# Substitutions in a minibinder against ribosomal RNA methyltransferase E

The starting design was a 94-residue helical minibinder, modelled against ribosomal RNA small subunit methyltransferase E from Chloroflexota.

Target sequence: MMHRFFIDSNFDDRFQIEFSEEISNQITRVFRMREGDQVIGFNGKGKEAVIQLDQINKNFSNGSVINSYLIDNEPKVKIHLFQSLIKAERFEYALQKCVEVGVTTFTPIISERTEVQPPSTNRIIRWKKIIQESSEQNGRSYLPQLNETQNFRCSIQNILKGSILIPWEKEMKLNLKPLINNGLTSPINIFIGPVGGFSADEIDYAKLNGAISLSLGKRIFRSETAGSVISSILLYESGDFDV

Starting design: SKLLDEFIERMEEATAAELFVLYREYIKQLAAEIQKPGSPEERKEKLKEYAKEFRKLIKELDESDGGNDPEIIEELKGLAEQVLEAIEKILKKQ

Predicted starting complex, target first:
């Protein structure tokens, strides 16, 4: 299996690909590859290339495009995950697993019960790298988008298209399966609360703005797992997990 | 009101797939009306009117027998009940 790297390029075979210092270090130190070996580059916009390594040095590596092609293995149903801020390692877990499942867009949100500070610039750079690395590993050719952090109420108010779903531990009447059976519209916008959940006032506000509060069953999912669980169910039911 | 009457008329001619789209359009139009600039008293009165409209909508859905799938009608009723409960909670906090 060829190693995959995100490379911001059009993969024009008239020019060599110059690898970043980070990719060069992975080629030499992590994967211990040699000149003549092949890797896959993807540009995050649905184009991939087979790249043969020409020169390999710790700080400088380049390669030649052997073949390039368009590929789209993205879900037809677009999921936009609005994930509440939580402790860093748990938020990163949510990103990794939701990229793996097939989530299209991520927006971090701050709500009443958020207990962590907004992310620094370095934290956002790290989150973008996590999305990139997860896409490299799982074979996606489009990079999921990471939006700026938003306030929960503003996010709800500003959604103009698609279904708006809020899994909520206190919901006693509506379940996910009937909602799927009766039709959801893409993009499916999913709001995941912080550790303490959304307040009743927040849920009332969201419902008034078109959101649907729903139960995910008799047990409570943690904030960092709920997004991947509901996204997996939605993508399975849409046929995305079929080959 | 005018919004509810239009929704009921379109609902009676809609297919199952169209019903959820129409309902979401109706909810977004109501939300926009509630959020228009106005005094707190004006917003409270609008919420009371919309609670009344949702009670009427729920009654219409209970009485529906025209060509629509009963499971879909029950789901729309559930969604409308969520909105009505939210409106009533907001009004009680006044």
């Amino acid at each position: 299996m060829m190693h995959r790297f995100f490379i911001d390029s059009n993969f024009d075979d008239r020019f060599q690909i110059e690898f970043s210092e980070e990719i060069s270090n992975q080629i030499t130190r992590v994967f211990r590859m040699r000149e003549g070996d092949q890797v896959i580059g993807f540009n995050g916009k649905g184009k991939e290339a087979v790249i043969q390594l020409d020169q390999i040095n710790k700080n400088f590596s380049n390669g030649s495009v052997i073949n390039s092609y368009l590929i789209d293995n993205e879900p037809k149903v677009k999921i936009h995950l609005f994930q509440s801020l939580i402790k860093a390692e748990r938020f990163e877990y949510a990103l990794q697993k939701c990229v793996e499942v097939g989530v299209t867009t991520f927006t971090p949100i701050i709500s009443e019960r958020t207990e962590v500070q907004p992310p620094s610039t370095n934290r956002i750079i790290r989150w973008k790298k996590i999305i990139q690395e997860s896409s490299e590993q799982n074979g996606r050719s489009y990079l999921p988008q990471l939006n700026e952090t938003q306030n929960f109420r503003c996010s709800i108010q500003n959604i103009l298209k698609g279904s708006i779903l809020i899994p909520w531990e206190k919901e006693m009447k509506l379940n996910l399966k009937p909602l799927i059976n009766n039709g959801l519209t893409s993009p499916i916008n999913i709001f995941i609360g912080p550790v303490g959940g959304f307040s009743a006032d927040e849920i009332d506000y969201a419902k008034l703005n078109g959101a649907i509060s729903l139960s995910l069953g008799k047990r409570i999912f943690r904030s960092e797992t709920a997004g991947s669980v509901i996204s997996s169910i939605l993508l399975y039911e849409s046929g995305d997990f079929d080959v | 009101s005018k919004l509810l009457d239009e929704f009921i008329e379109r609902m009676e001619e809609a297919t199952a797939a169209e019903l959820f789209v129409l309902y979401r359009e109706y909810i977004k139009q109501l939300a926009a009306e509630i959020q228009k600039p106005g005094s707190p008293e004006e917003r409270k009165e609008k919420l009371k009117e919309y609670a009344k409209e949702f009670r009427k909508l729920i009654k219409e859905l209970d009485e529906s027998d025209g060509g629509n799938d009963p499971e879909i009608i029950e789901e729309l009723k559930g969604l409308a009940e969520q909105v009505l409960e939210a409106i009533e909670k907001i009004l009680k906090k006044q």

The binder sat mainly on its second and fourth helices. Helix 2 touched target Asn182 and made hydrogen bonds to Gln157, Thr185, Asn209 and the Ile159 backbone. Helix 4 lay across target Leu174, Pro178, Leu179, Leu208 and Ile212, with salt bridges to Lys173, Asp201 and Asp204.

All structures and outcomes here were computed, and no affinity was measured. Each step was compared with the baseline, the best design up to that point.

## Step 1: Lys93Glu

Binder Lys93, at the end of helix 4, formed a salt bridge with target Asp201. For the Lys93Glu variant, predicted binding deteriorated. No reliable pose emerged, but the charge reversal plausibly turned attraction to Asp201 into repulsion. Lysine stayed.

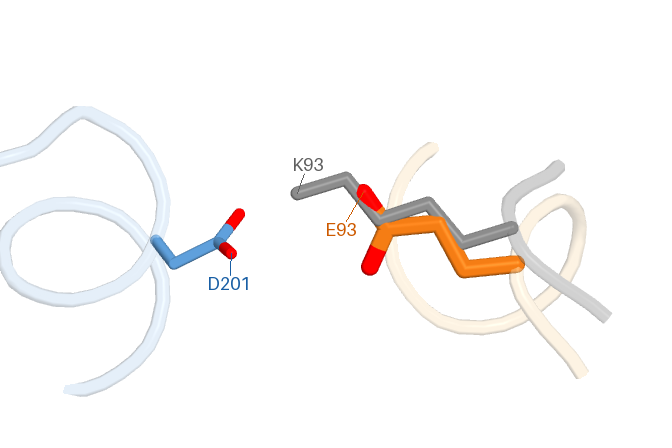
Lys93Glu near target Asp201, with the old side chain in gray, the new one in orange and target residues in blue. Throughout, dashed lines are the polar contacts of just the one model drawn; the discussion ignores those that don't recur across predictions.

## Step 2: Leu79Asp

Binder Leu79, on helix 4, rested against target Leu174 and Ile212. As far as predicted binding went, Leu79Asp was detrimental, and it was dropped. The variant could not be placed with confidence. A short carboxylate probably offered little packing and was costly to strip of water beside these nonpolar residues.

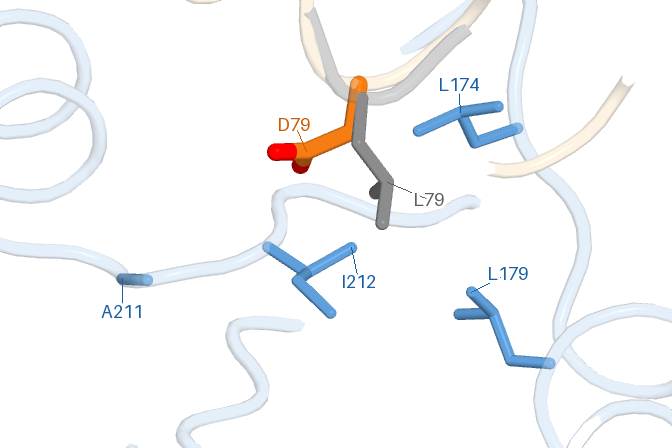
Leu79Asp laid onto the earlier design's pose, with target Leu174, Leu179, Ala211 and Ile212.

## Step 3: Phe20Glu, Ile27Tyr and Ile87Lys

On helix 2, binder Phe20 contacted target Asn182, and Ile27 grazed Lys207, Leu208 and Gly210. On helix 4, Ile87 leaned on target Leu208. Following these substitutions, the binder was expected to bind less tightly, and none was kept. Its position on the target was uncertain. Replacing nonpolar side chains with charges may have cost packing, or tyrosine may have crowded the interface; the effects could not be separated.

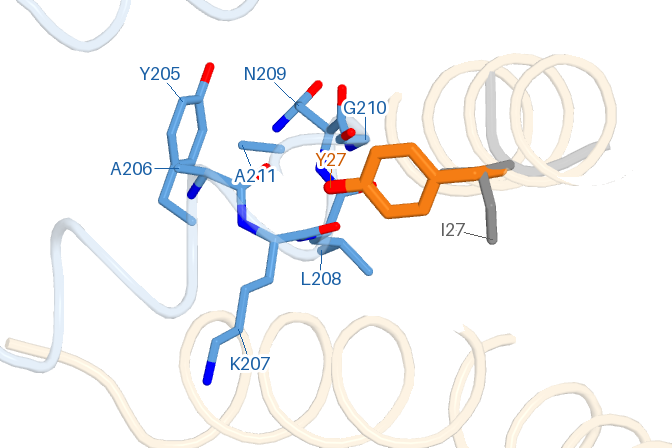
Ile27Tyr laid onto the earlier design's pose, beside target residues Tyr205 through Ala211.

## Step 4: Arg24Trp, Leu79Tyr and Ile90Tyr

Binder Arg24 hydrogen-bonded to target Thr185, Leu79 lay against Leu174 and Ile212, and Ile90 against Leu208. The modelled complex bearing all three substitutions was likely looser than the baseline's, so they were discarded. No trustworthy pose was found. The aromatic rings may have been too bulky together, though none could be blamed individually.

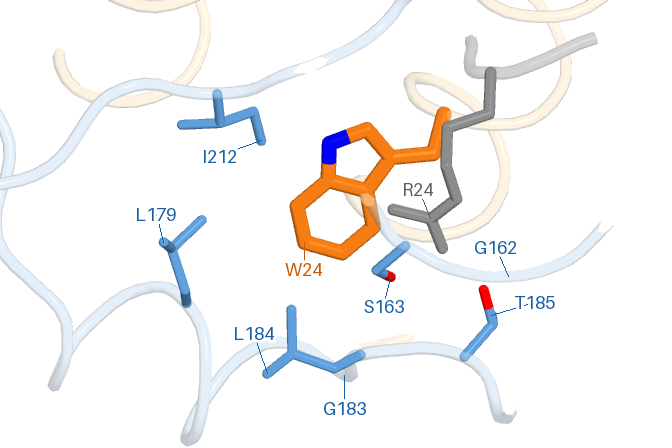
Arg24Trp with nearby target residues including Gly162, Ser163, Leu184 and Thr185.

## Step 5: Leu79Lys

This step again replaced the binder leucine that touched target Leu174 and Ile212. Predicted affinity after Leu79Lys stood below the baseline's, and leucine remained. With no dependable pose, the cause was uncertain. Lysine may have given up leucine's branched packing without finding a partner for its charged tip.

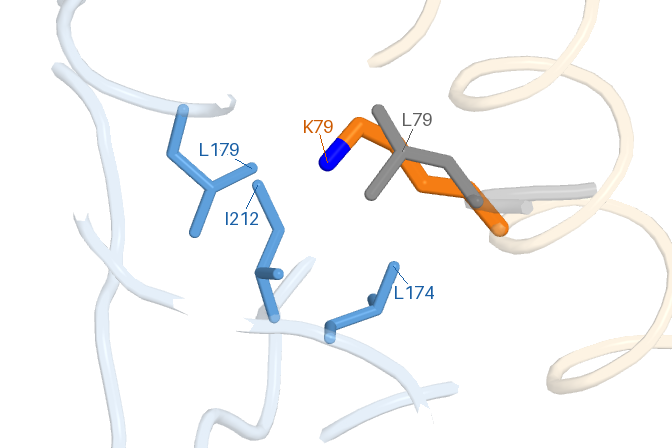
Leu79Lys with target Leu174, Leu179 and Ile212.

## Step 6: Arg24Gln

Binder Arg24, on helix 2, donated a hydrogen bond to target Thr185. Computed binding strength for the Arg24Gln variant seemed higher than for the baseline, and it became the new baseline. Gln24 only brushed target Ser163 and Thr185, while binder Gln82 gained a hydrogen bond to Ser213. The shorter, neutral side chain may have let the helices settle better, since its own contacts did not explain the gain.

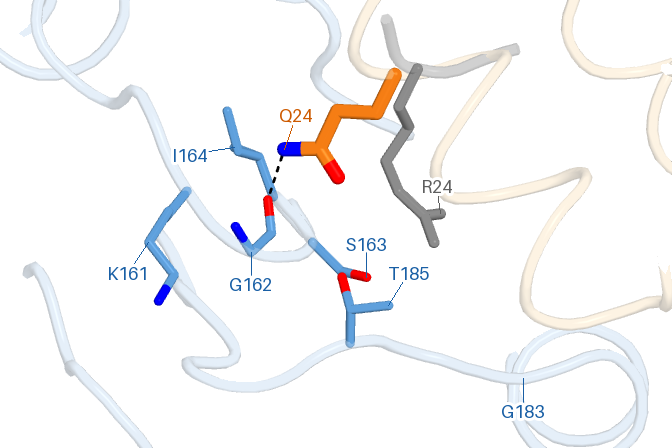
Arg24Gln among target residues including Gly162, Ser163 and Thr185.

## Step 7: Glu71Arg

Binder Glu71, on helix 4, made only glancing contact with target Asn182. For the Glu71Arg variant, predicted binding persisted about unchanged, and glutamate stayed. Arg71 was equally peripheral, which probably explained the tolerance of either charge. Elsewhere, the salt bridge from binder Glu85 to target Lys173 disappeared at no evident cost.

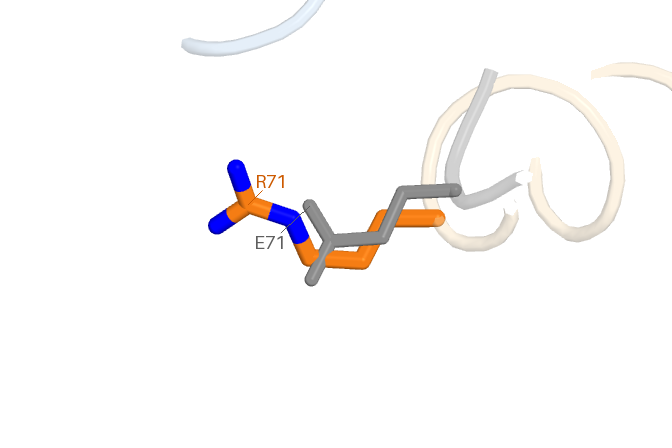
Glu71Arg, with no target residue close enough to be drawn.

## Step 8: Gln82Lys

Binder Gln82, on helix 4, hydrogen-bonded to target Glu171 and Ser213, including the latter's backbone, and lay against Leu174 and Lys207. For predicted binding, Gln82Lys was severely detrimental and was rejected. The complex had no well-defined pose. Glutamine both donates and accepts hydrogen bonds, whereas lysine only donates. It would also have put a positive charge near target Lys173 and Lys207, perhaps outweighing any attraction to Glu171.

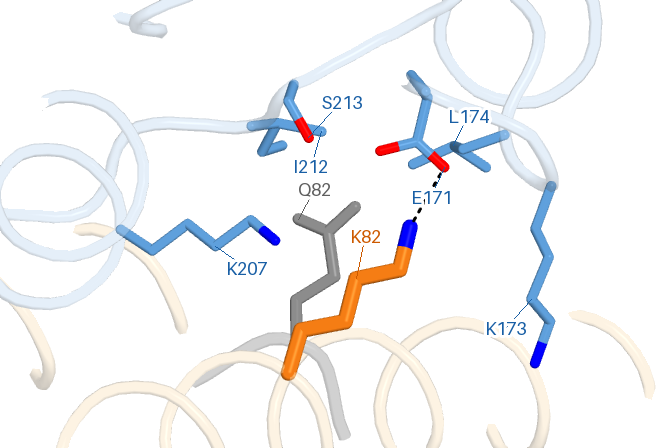
Gln82Lys with target Glu171, Lys173, Leu174, Lys207, Ile212 and Ser213.

## Step 9: Glu75Ile

Binder Glu75, on helix 4, lay against target Leu179 and Asn182. Following Glu75Ile, the binder was predicted to bind more tightly, and the substitution was carried forward. Ile75 packed against target Pro178 and Asn182, although binder Gln82 lost its recently gained bond to Ser213. A hydrocarbon side chain probably suited this largely nonpolar patch better than a carboxylate without a counter-charge.

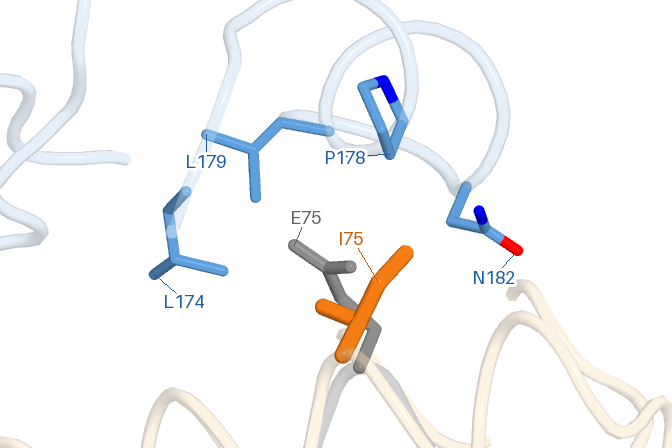
Glu75Ile with target Leu174, Pro178, Leu179 and Asn182.

## Step 10: Ala17Ser

Binder Ala17, on helix 2, just reached target Asn182. The modelled complex bearing Ala17Ser was likely little different from the baseline's, so alanine stayed. Ser17 made the same faint contact, and its hydroxyl apparently found no useful partner.

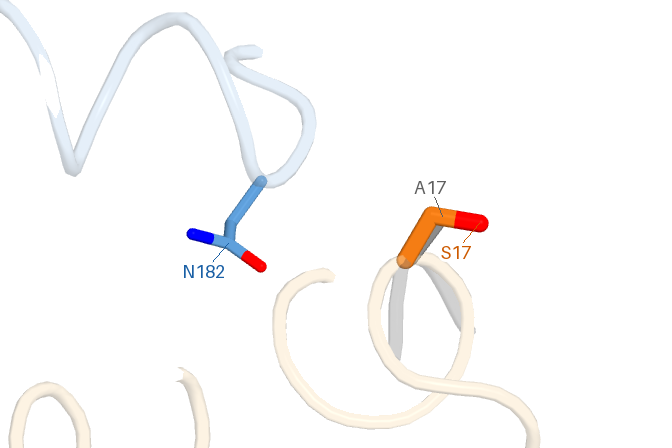
Ala17Ser beside target Asn182.

## Step 11: Ala16Leu, Ala17Asn and Phe20Ile

Binder Ala16 and Ala17 skimmed target Asn182, while Phe20 now covered Leu179, Asn182, Gly183 and Leu184. Predicted affinity after these substitutions stood far below the baseline's, and all were dropped. Leu16 and Asn17 remained marginal, and Ile20 retained only Asn182, although binder Val21 gained contact with target Thr185. Losing the ring's broad coverage was a plausible cause, but Phe20Ile was not tested alone.

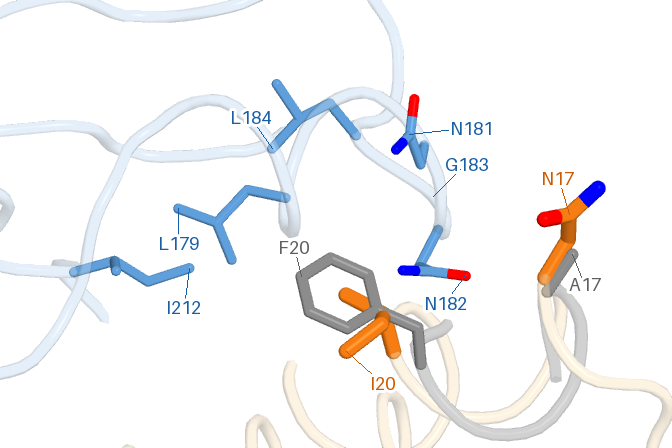
Phe20Ile and Ala17Asn with target residues including Leu179, Asn182, Gly183 and Leu184.

## Step 12: Ala86Ile

Binder Ala86, on helix 4, touched target Asp204. Computed binding strength for the Ala86Ile variant seemed higher, and it became the baseline. Ile86 reached target Asp204, Lys207 and Leu208, probably filling space that alanine had left beside the leucine and the lysine's hydrocarbon stem.

Contacts also shifted elsewhere. Binder Ala16 met target Asn182, Ile27 met Asn209, and Gln24 bonded to the Gly162 backbone. Binder Ile34 lost target Leu208, and Gln82 lost its bonds to Glu171 and the Ser213 backbone.

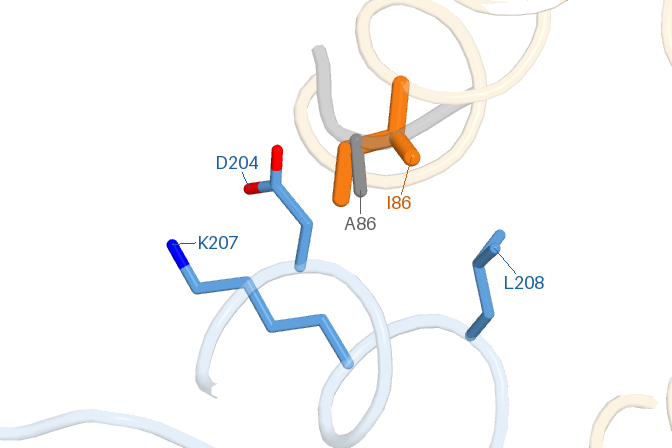
Ala86Ile with target Asp204, Lys207 and Leu208.

## Step 13: Ala17Lys, Gly78Ile and Leu79Arg

Binder Ala17 shared a backbone hydrogen bond with target Asn182, Gly78 had no stable target contact, and Leu79 rested on Ile212. With these three substitutions, predicted binding improved, and all were carried forward.

Lys17 lay against target Gly183, and Ile78 against Lys173 and Leu174. Arg79 kept the Ile212 contact and hydrogen-bonded to the Gly210 backbone. Binder Gln24 switched from target Gly162 to Gly210, Ile75 gained Leu179, and Phe20 lost Asn182.

Isoleucine probably supplied packing that glycine could not. Arginine seemed to combine a nonpolar stem with a satisfied polar tip, which aspartate and lysine may not have managed at 79. Those were tested on a different baseline, however, and no substitution here could take sole credit.

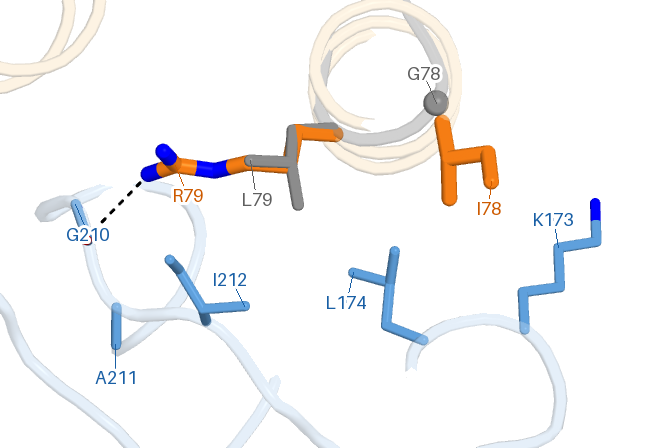
Leu79Arg and Gly78Ile with target Lys173, Leu174, Gly210, Ala211 and Ile212.

## Step 14: Gln24Arg

Binder Gln24 nestled against target Gly210 and hydrogen-bonded to its backbone. Restoring arginine was detrimental to predicted binding, so glutamine stayed. Arg24 touched and bonded to target Gly162 instead. Binder Lys17 lost target Gly183, Phe20 lost Leu179, and Lys28 lost its bond to the Ile159 backbone. As step 6 had suggested, arginine here probably kept the binder from seating as well.

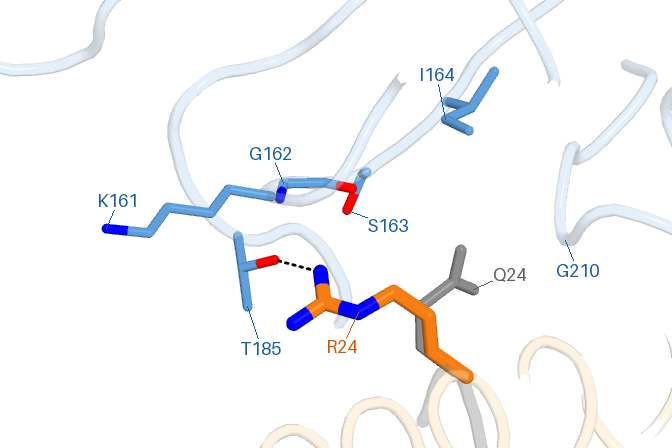
Gln24Arg with target residues including Gly162, Thr185 and Gly210.

## Step 15: Ile72Leu

Binder Ile72, on helix 4, sat against target Asn182. Following Ile72Leu, the binder was expected to bind about as tightly as the baseline, and isoleucine was retained. Leu72 preserved the contact and added a hydrogen bond to Asn182 through its own backbone. The two isomers apparently served equally well.

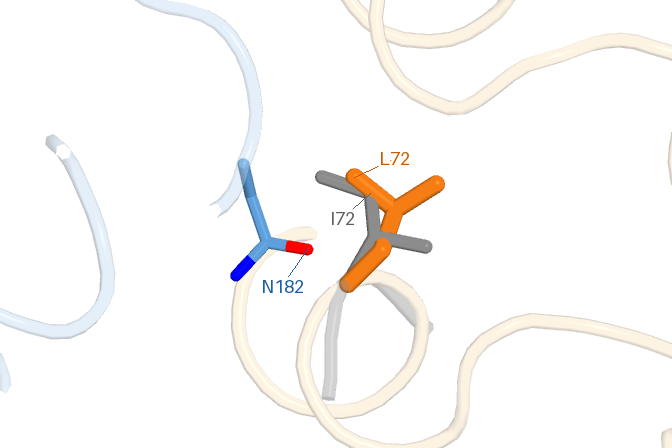
Ile72Leu beside target Asn182.

## Step 16: Val83Asn

Binder Val83, on helix 4, lightly touched target Lys207 and Leu208. The modelled complex bearing Val83Asn was likely about as tight as the baseline's, so valine stayed. Asn83 and binder Ile87 both came to rest on target Leu208. The cost of placing a polar amide beside leucine may have offset this extra packing.

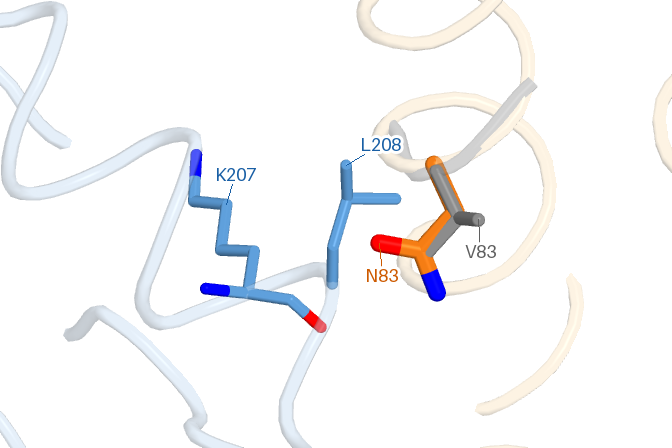
Val83Asn with target Lys207 and Leu208.

## The final design

The best design came from step 13 and carried Ala17Lys, Arg24Gln, Glu75Ile, Gly78Ile, Leu79Arg and Ala86Ile. Its interface was modelled with confidence, and its predicted binding was far better than the starting design's.

Final sequence: SKLLDEFIERMEEATAKELFVLYQEYIKQLAAEIQKPGSPEERKEKLKEYAKEFRKLIKELDESDGGNDPEIIEILKIRAEQVLEIIEKILKKQ

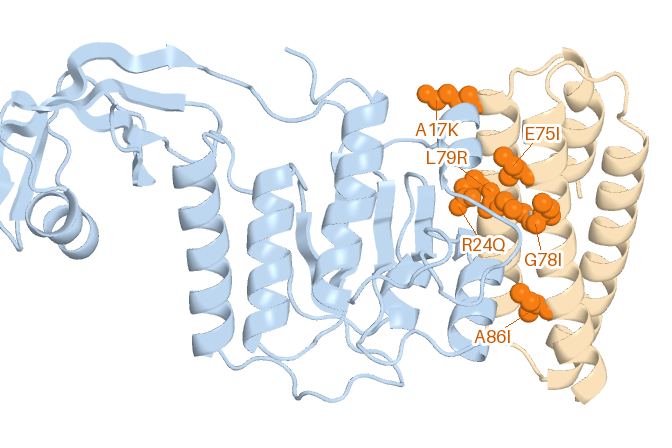
The final complex, with the target in pale blue, the binder in pale orange and side chains that differ from the start as orange spheres.

## What this target wants from a binder

The predictions favored nonpolar packing along binder helix 4: isoleucine at 75 against target Pro178, Leu179 and Asn182, and at 86 against Asp204, Lys207 and Leu208. Ile78 on target Leu174, Arg79 on Gly210 and Ile212, and Lys17 on Gly183 were favored as a group. On helix 2, the broad ring of Phe20 covered target Leu179, Leu184 and Ile212, and both combinations that replaced it fared worse.

Neutral amides were preferred at binder 24, by the target Gly210 backbone, and at 82, by Glu171. Binder Lys28 and Gln35 supplied further hydrogen bonds around target Gln157 and Asn209, and Lys89 paired with Asp204, though these positions were never varied.

The predictions argued against arginine at binder 24, aspartate or lysine at 79, glutamate at 93, added aromatics at 24, 79 and 90 together, and especially lysine at 82. The substitutions tried at 71, 72 and 83 made little difference.